A nanobody against a Sphingosinicellaceae MmcQ/YjbR family protein

This site on an MmcQ/YjbR family DNA-binding protein from Sphingosinicellaceae posed a mixed chemical problem: greasy side chains, which favor burial, lay among carboxylates, which are costly to strip of water. All structures and binding outcomes here were predicted by computer, and none was measured.

Target sequence: MPNDLAALESRLRARALAYPEAWEDFPWGERVVKVRKKIFLFLYRTDEALTAGTKLPVSHEFARMFDACTPTGYGLGKSGWITTRLTPATDFDPGLLEDWLDESYRTIAPRTLVKSLP

Starting nanobody, numbered sequentially rather than by an antibody scheme: QVQLVESGGGLVQAGGSLRLSCAASESLENFKAVGWFRQAPGPEREFVATISIPRNRAYYRNSVKGRFTISRDNAKNTVYLQMNNMKPEDTAVYYCAATPNPSSPSTKKTLYWGQGTQVTVSS

Co-folded model of the target and the binder:
């Protein structure tokens, strides 16, 4: 059952923008989602793949066990950022990206906003 | 010190079922996720299933969805993998893995592993 990359992009974007004070920006032409001035999600799609970046101080070692997941480039991997790349054929449960999106937001956002989450 | 002990491996015929157990040395509430990876002959270890403890949600490798079910018993500090309709391709050493909860005190690692249990599916 192949991944529907466009549907998954829409799902993750909508979930990310539902967090308190989340907003999207395109600082180098690619979508990021921020809280205040800090990025908690990189998200972009091509015809070939959906790419998502999340900050995972807790889950980064677990995430690195997936073929689809690598430490994020530009030195961000040292701080726990993981890039996940999904093609239509990639065997990966996209619900994990929603779990990791939640970890990323809770890591980046101010504590007062995190306390307001369920 | 977190310890994870797998059990329940063995030989099963194709189409058969097996249940693996992963007993943790402490409360499951001390983990963010507990799950299973497997390693066939060769170097790579692949994801099978995990359960998010705080969210109580299961995630699966697509090729095992509908055949495998991960579950937990908090009273026994144990996570189970029920494997149904098994195929020769499921033959592997199965490893339990756990990610500690960030609110858990005094943990030094971000990923703990069990020692593995052999599962062999004959044609």
């Amino acid at each position: 059952m192949p991944n529907d990359l466009a549907a998954l992009e829409s799902r993750l974007r909508a979930r990310a923008l539902a967090y308190p004070e989340a907003w999207e920006d395109f600082p180098w032409g690619e979508r990021v989602v921020k809280v205040r001035k800090k990025i908690f999600l990189f998200l972009y799609r091509t015809d070939e793949a959906l790419t998502a970046g999340t900050k995972l101080p807790v889950s980064h070692e677990f995430a690195r066990m997936f073929d689809a997941c690598t430490p994020t480039g530009y030195g961000l991997g040292k701080s726990g950022w993981i890039t996940t790349r999904l093609t239509p054929a990639t065997d990966f449960d996209p619900g994990l990206l929603e779990d990791w999106l939640d970890e990323s937001y809770r890591t980046i956002a101010p504590r007062t906003l995190v306390k307001s989450l369920p | 010190q977190v310890q994870l002990v797998e059990s329940g491996g063995g030989l099963v015929q194709a189409g058969g079922s097996l249940r693996l157990s992963c007993a943790a040395s402490e409360s499951l509430e001390n983990f963010k996720a507990v799950g299973w990876f497997r390693q066939a002959p060769g170097p790579e270890r692949e994801f099978v299933a995990t359960i998010s403890i705080p969210r109580n949600r299961a995630y699966y490798r697509n090729s095992v969805k509908g055949r495998f079910t991960i579950s937990r018993d908090n009273a026994k500090n144990t996570v189970y993998l029920q494997m149904n309709n098994m195929k020769p391709e499921d033959t592997a050493v199965y490893y339990c893995a756990a990610t500690p909860n960030p609110s858990s005190p005094s943990t030094k690692k971000t990923l703990y592993w069990g020692q593995g249990t052999q599962v062999t599916v004959s044609s």

The first mutant carried Pro100Asp, in CDR3, where the proline had grazed target Val58. Predicted binding went down sharply, and no reliable pose emerged. A new negative charge may have been unwelcome near this acidic surface.

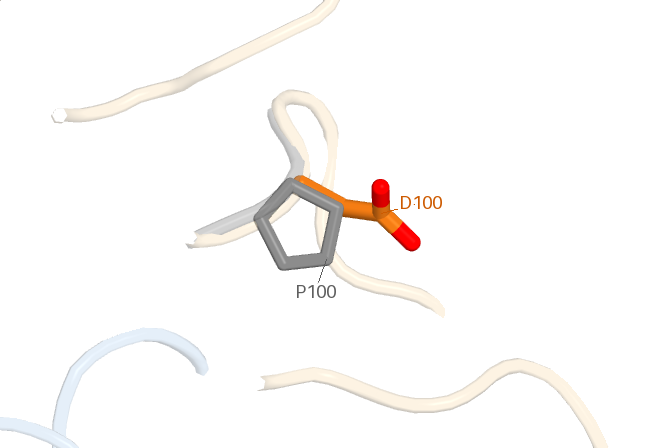
Pro100Asp is overlaid with no target residue near enough to draw; close-ups show old side chains in gray, new ones in orange and target residues in blue. Throughout, dashed lines are the polar contacts of just the one model drawn; the text goes by what most predictions agree on, which may be fewer bonds.

Tyr59Asn came with Leu111Ile. The CDR2 tyrosine had lain against target Asp93, Gly95, Leu96 and Asp99, and the CDR3 leucine against target Glu61 and Phe62. Relative to the starting design, the modelled interaction was far weaker, with no dependable placement. Either substitution could have spoiled the packing.

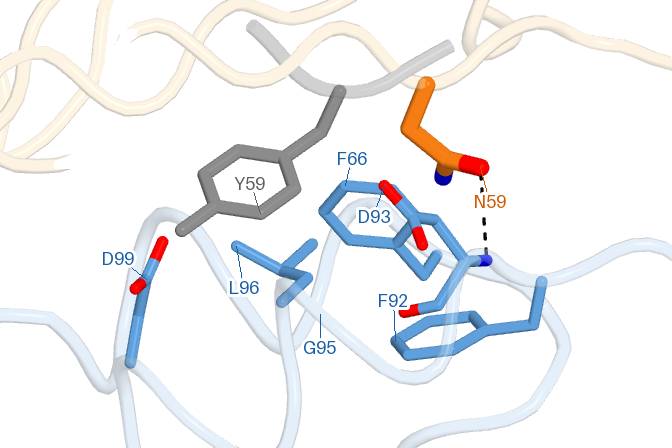
Tyr59Asn is shown with target Phe66, Phe92, Asp93, Gly95, Leu96 and Asp99.

Pro54Arg and Arg57Gln altered CDR2, where the proline had no lasting contact and the arginine brushed target Glu98. The prediction was a better binder, and both were kept. Arg54 formed a salt bridge with target Asp102 and hydrogen-bonded to the Pro118 backbone, despite the like charge of nearby Arg106. Gln57 made no stable contact, while binder Ser52 gained a hydrogen bond to target Asp99. The new charge pair probably helped, though it was not tested alone.

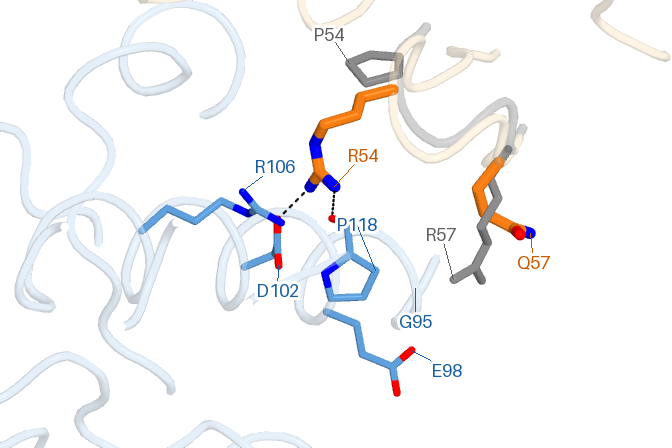
Pro54Arg and Arg57Gln are shown with target Glu98, Asp102, Arg106 and Pro118.

Arg54Leu, Ala58Ser and Thr110Ser replaced that new arginine, an alanine skimming target Asp93, and a CDR3 threonine hydrogen-bonded to target Glu61. The modelled mutant plausibly bound worse than the best design so far. Leu54 lost the arginine's contacts, Ser58 still skimmed Asp93, and binder residues 110 and 111 lost their backbone bonds to Glu61. Either set of losses could have mattered.

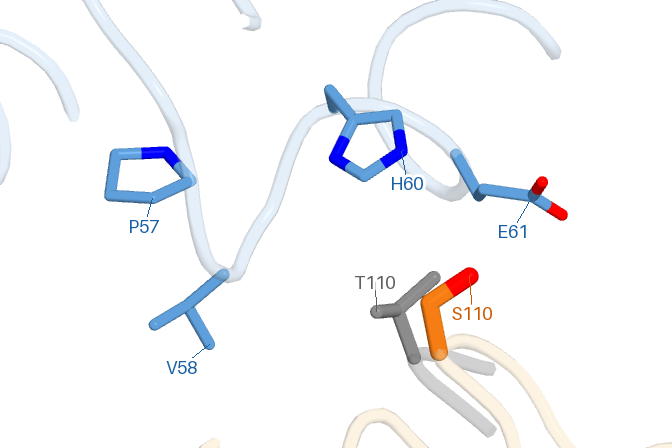
Thr110Ser is shown with target Pro57, Val58, His60 and Glu61.

Ser52Arg replaced the CDR2 serine bonded to target Asp99. The mutant appeared to bind less tightly in the prediction. Arg52 formed a salt bridge with Asp99, but binder Arg54 lost its bridge to target Asp102. A third arginine beside binder Arg54 and Arg55 may have crowded the loop.

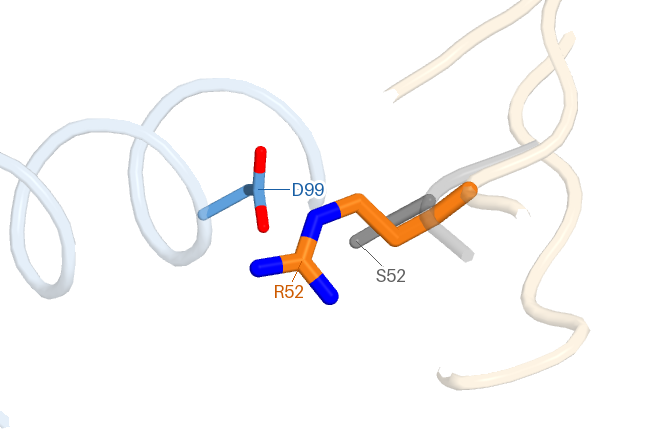
Ser52Arg is shown with target Asp99.

Tyr59Leu and Leu111Pro revisited the residues resting on target Leu96 and Phe62, respectively. Computed affinity fell steeply, and no trustworthy pose was found. Proline lacks a backbone NH and leucine lacks a flat ring, so either might have been responsible.

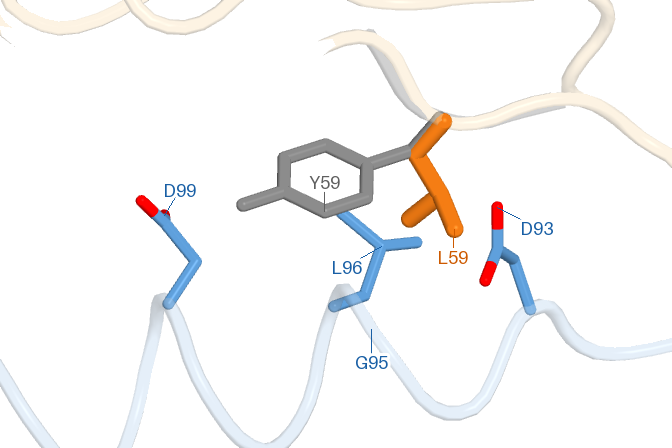
Tyr59Leu is overlaid beside target Asp93, Gly95, Leu96 and Asp99.

Thr107Asp changed a CDR3 residue with no persistent target contact. Predicted binding went up, and the substitution was carried forward. Asp107 also stayed clear of the target, and although binder Arg54 now leaned on target Arg106, the contacts did not explain the gain.

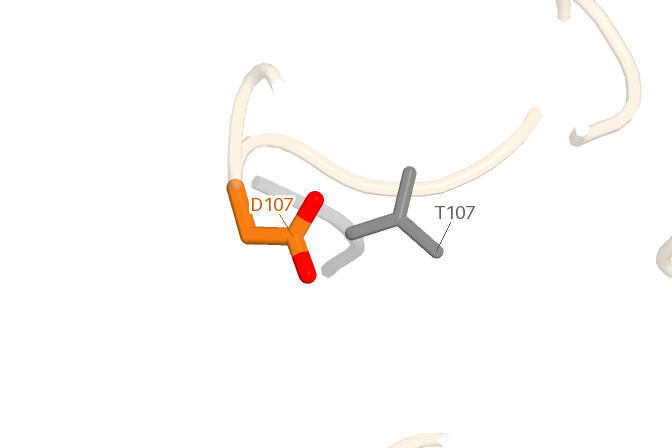
Thr107Asp is shown with no target residue near enough to draw.

Thr50Ile, Tyr59Leu and Thr110Leu replaced a CDR2 threonine against target Phe62, the tyrosine over target Leu96, and the threonine touching target Val58 and Glu61. Relative to the best design so far, the predicted interaction was much weaker, with no settled pose. Three hydroxyls and a ring had gone together, so no single cause could be assigned.

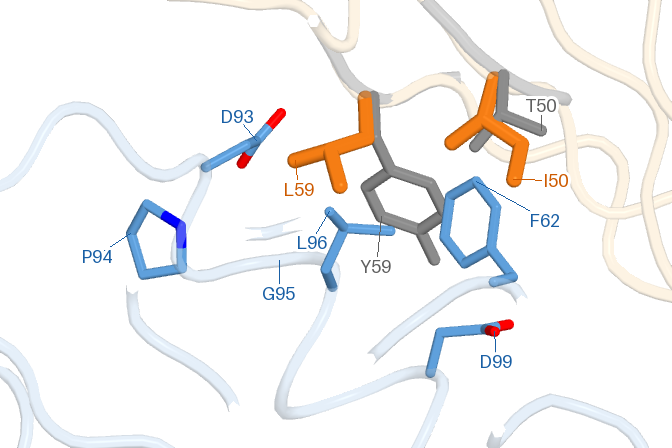
Tyr59Leu and Thr50Ile are overlaid beside target Phe62, Asp93, Gly95, Leu96 and Asp99.

Ala58Val, Thr99Arg and Pro100Asp were combined. The alanine had grazed target Asp93; the CDR3 threonine had rested on target Val58, which the proline brushed. The result was a far worse predicted binder, docked differently. Arg99 hydrogen-bonded to the target Met65 backbone, while the other two held no contact. Pro100Asp, already damaging alone, may have sufficed.

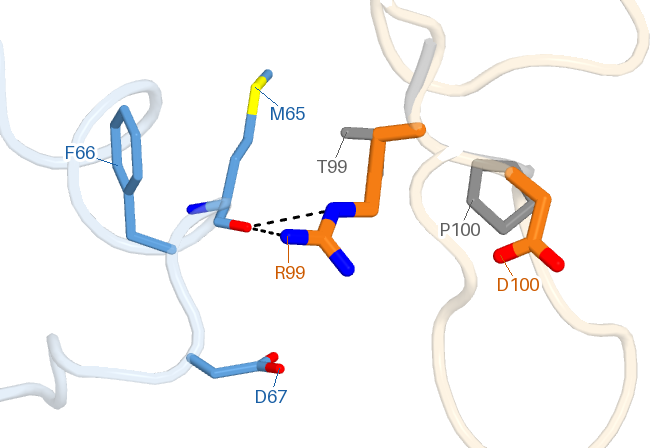
Thr99Arg and Pro100Asp are overlaid beside target Met65, Phe66 and Asp67.

Tyr59Val and Leu111Ile put beta-branched side chains where the originals had covered target Leu96 and Phe62. The modelled mutant plausibly bound far worse and could not be placed reliably. Branching near the backbone may have fitted poorly at either position.

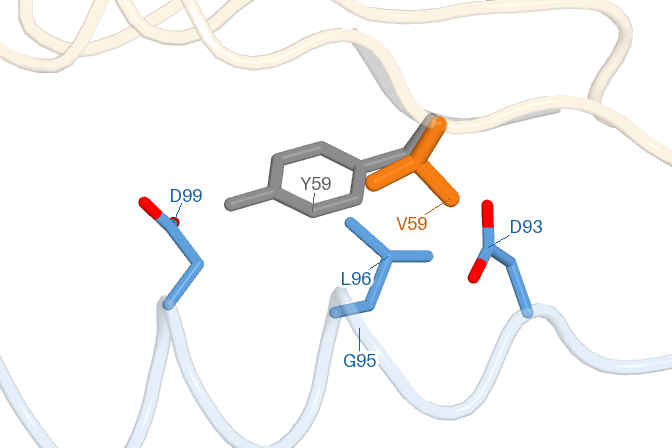
Tyr59Val is overlaid beside target Asp93, Gly95, Leu96 and Asp99.

Arg54Ala and Pro102Arg removed the salt bridge to target Asp102 and a CDR3 proline resting on target Val58. Binding appeared less tight in the model. Ala54 lost contact, Arg102 only brushed Val58, and binder Ser52, Arg55 and Tyr59 each lost a contact with target Asp99. This again suggested, without isolating it, that Arg54 helped seat CDR2.

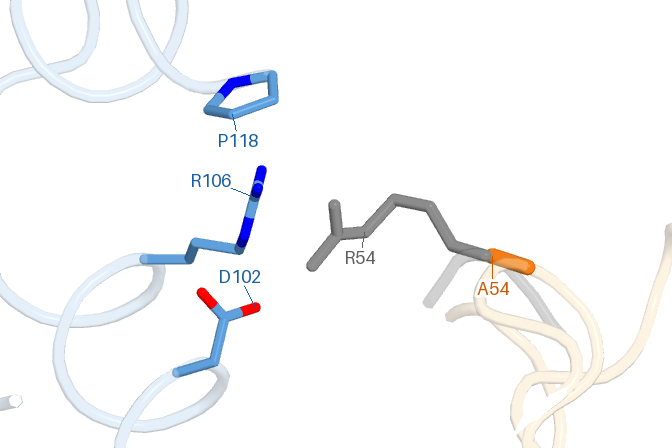
Arg54Ala is shown with target Asp102, Arg106 and Pro118.

Tyr59Leu and Thr99Glu changed residues lying on target Leu96 and Val58, respectively. Expected affinity dropped a long way, and the binder shifted. Leu59 moved to target Phe66, Asp91 and Phe92. Binder Glu99 hydrogen-bonded to target Ser59 but approached target Glu103, so repulsion may have compounded the loss of the ring.

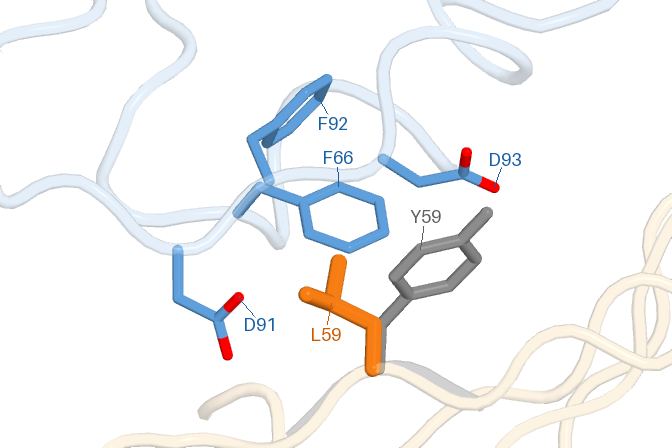
Tyr59Leu is overlaid beside target Phe66, Asp91, Phe92 and Asp93.

Ala33Gln in CDR1 came with Pro100Ile and Pro105Gly in CDR3. Of the old residues, only Pro100 had touched the target, lightly at Val58. Predicted binding went up, and all three were kept. Gln33 settled against target Phe62, Ile100 grazed Val58, and Gly105 stayed clear. Binder Thr110 gained a hydrogen bond to the Val58 backbone and Leu111 reached target Met65, though binder Pro102 left Val58. Fuller hydrophobic coverage was a possible reason, but no one substitution could be credited.

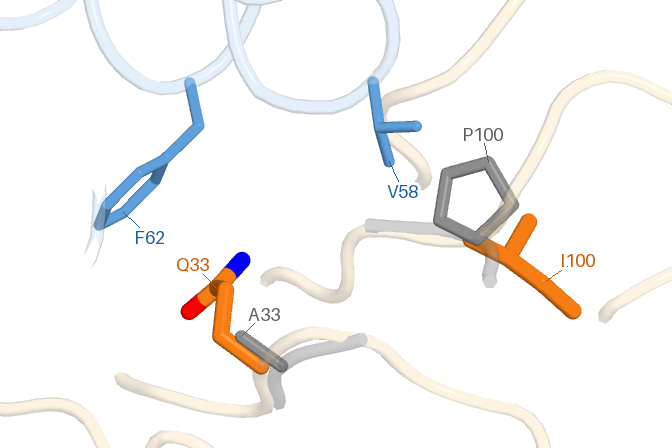
Ala33Gln and Pro100Ile are shown with target Val58 and Phe62.

Tyr59Phe and Thr110Ile removed hydroxyls from the ring over target Leu96 and the threonine bonded to target Val58 and Glu61. Relative to the best design so far, the computed interaction was weaker. Phe59 kept the tyrosine's packing, whereas Ile110 touched target Val58, His60 and Glu61 without hydrogen bonds. Those missing bonds seemed the likelier cause.

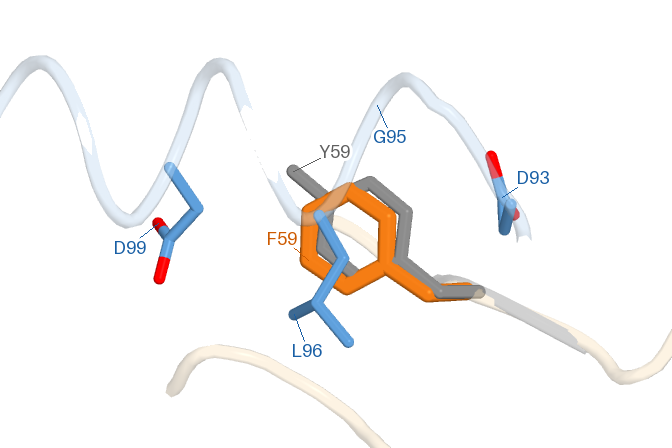
Tyr59Phe is shown with target Asp93, Gly95, Leu96 and Asp99.

Thr50Leu and Arg55Ser replaced the threonine on target Phe62 and a CDR2 arginine salt-bridged to target Asp99. The prediction was a much worse binder. Ser55 made no lasting contact, and while Leu50 still touched Phe62, binder framework residue Phe47 lost both target Phe62 and Leu96. Lost charge pairing and added bulk may both have contributed.

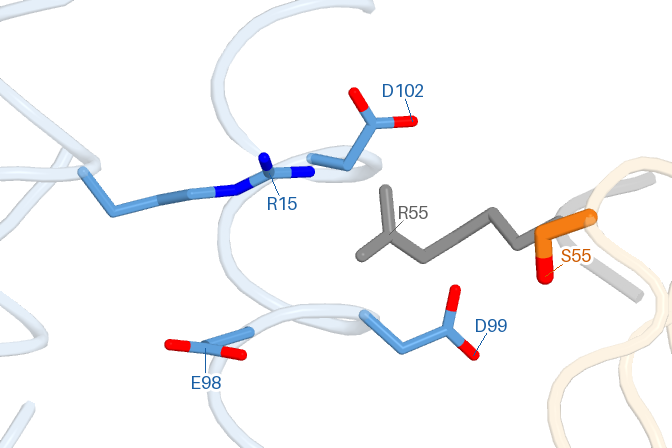
Arg55Ser is shown with target Arg15, Glu98, Asp99 and Asp102.

Tyr59Val alone replaced the ring spanning target Asp93, Gly95, Leu96 and Asp99. In the model, this mutant plausibly bound far worse. Val59 kept the first three contacts but missed Asp99, and binder Phe47 lost target Leu96. Valine was apparently too small to substitute for a broad ring.

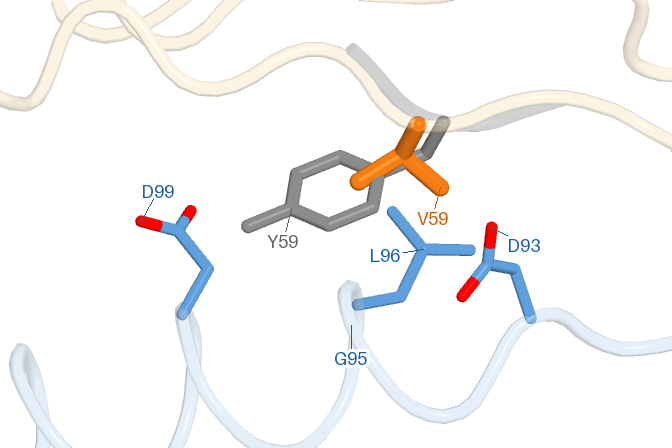
Tyr59Val is shown with target Asp93, Gly95, Leu96 and Asp99.

Thr50Leu and Thr110Met enlarged the threonines against target Phe62 and target Val58 and Glu61, respectively. Modelled binding appeared far less tight. Leu50 touched Phe62 and target Leu96, but binder Phe47 again lost Phe62, suggesting crowding. Met110 only skimmed the target and made none of the threonine's hydrogen bonds.

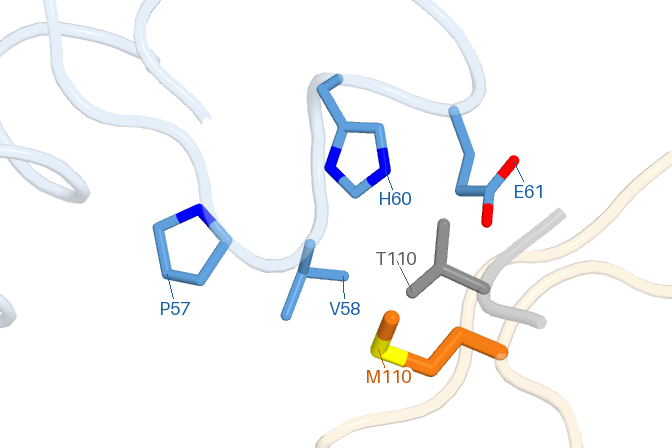
Thr110Met is shown with target Pro57, Val58, His60 and Glu61.

The best design overall carried Ala33Gln, Pro54Arg, Arg57Gln, Pro100Ile, Pro105Gly and Thr107Asp. It was predicted to bind far better than the starting nanobody, with a confidently modelled interface.

Final sequence: QVQLVESGGGLVQAGGSLRLSCAASESLENFKQVGWFRQAPGPEREFVATISIRRNQAYYRNSVKGRFTISRDNAKNTVYLQMNNMKPEDTAVYYCAATINPSSGSDKKTLYWGQGTQVTVSS

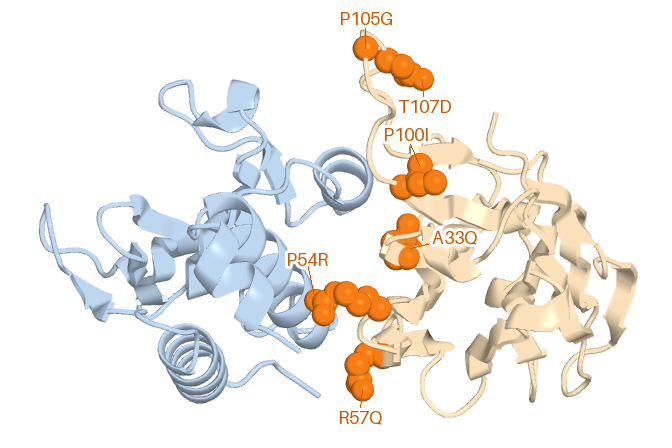
The final complex is shown with the target in pale blue, the binder in pale orange and substituted side chains as orange spheres.

The predictions favored covering target Phe62, Met65, Phe66 and Leu96 with the binder's Phe37, Phe47, Leu111 and Trp113, alongside Gln33 and a compact Thr50. They favored an aromatic ring at binder position 59, preferably tyrosine, and a hydrogen-bonding threonine at 110 facing target Val58 and Glu61. The target's acids were best met by binder Lys32 at Asp99 and Glu103, Arg54 at Asp102, Arg55 and a small Ser52 at Asp99, and Arg61 at Asp91.

The clearest things to avoid, each tested alone, were valine at binder position 59, aspartate at 100 and arginine at 52. Other nonaromatic residues at 59, larger greasy residues at 50 or 110, charges at 99, and the loss of Arg54, Arg55 or Leu111 were also disfavored, though only in combination with other substitutions.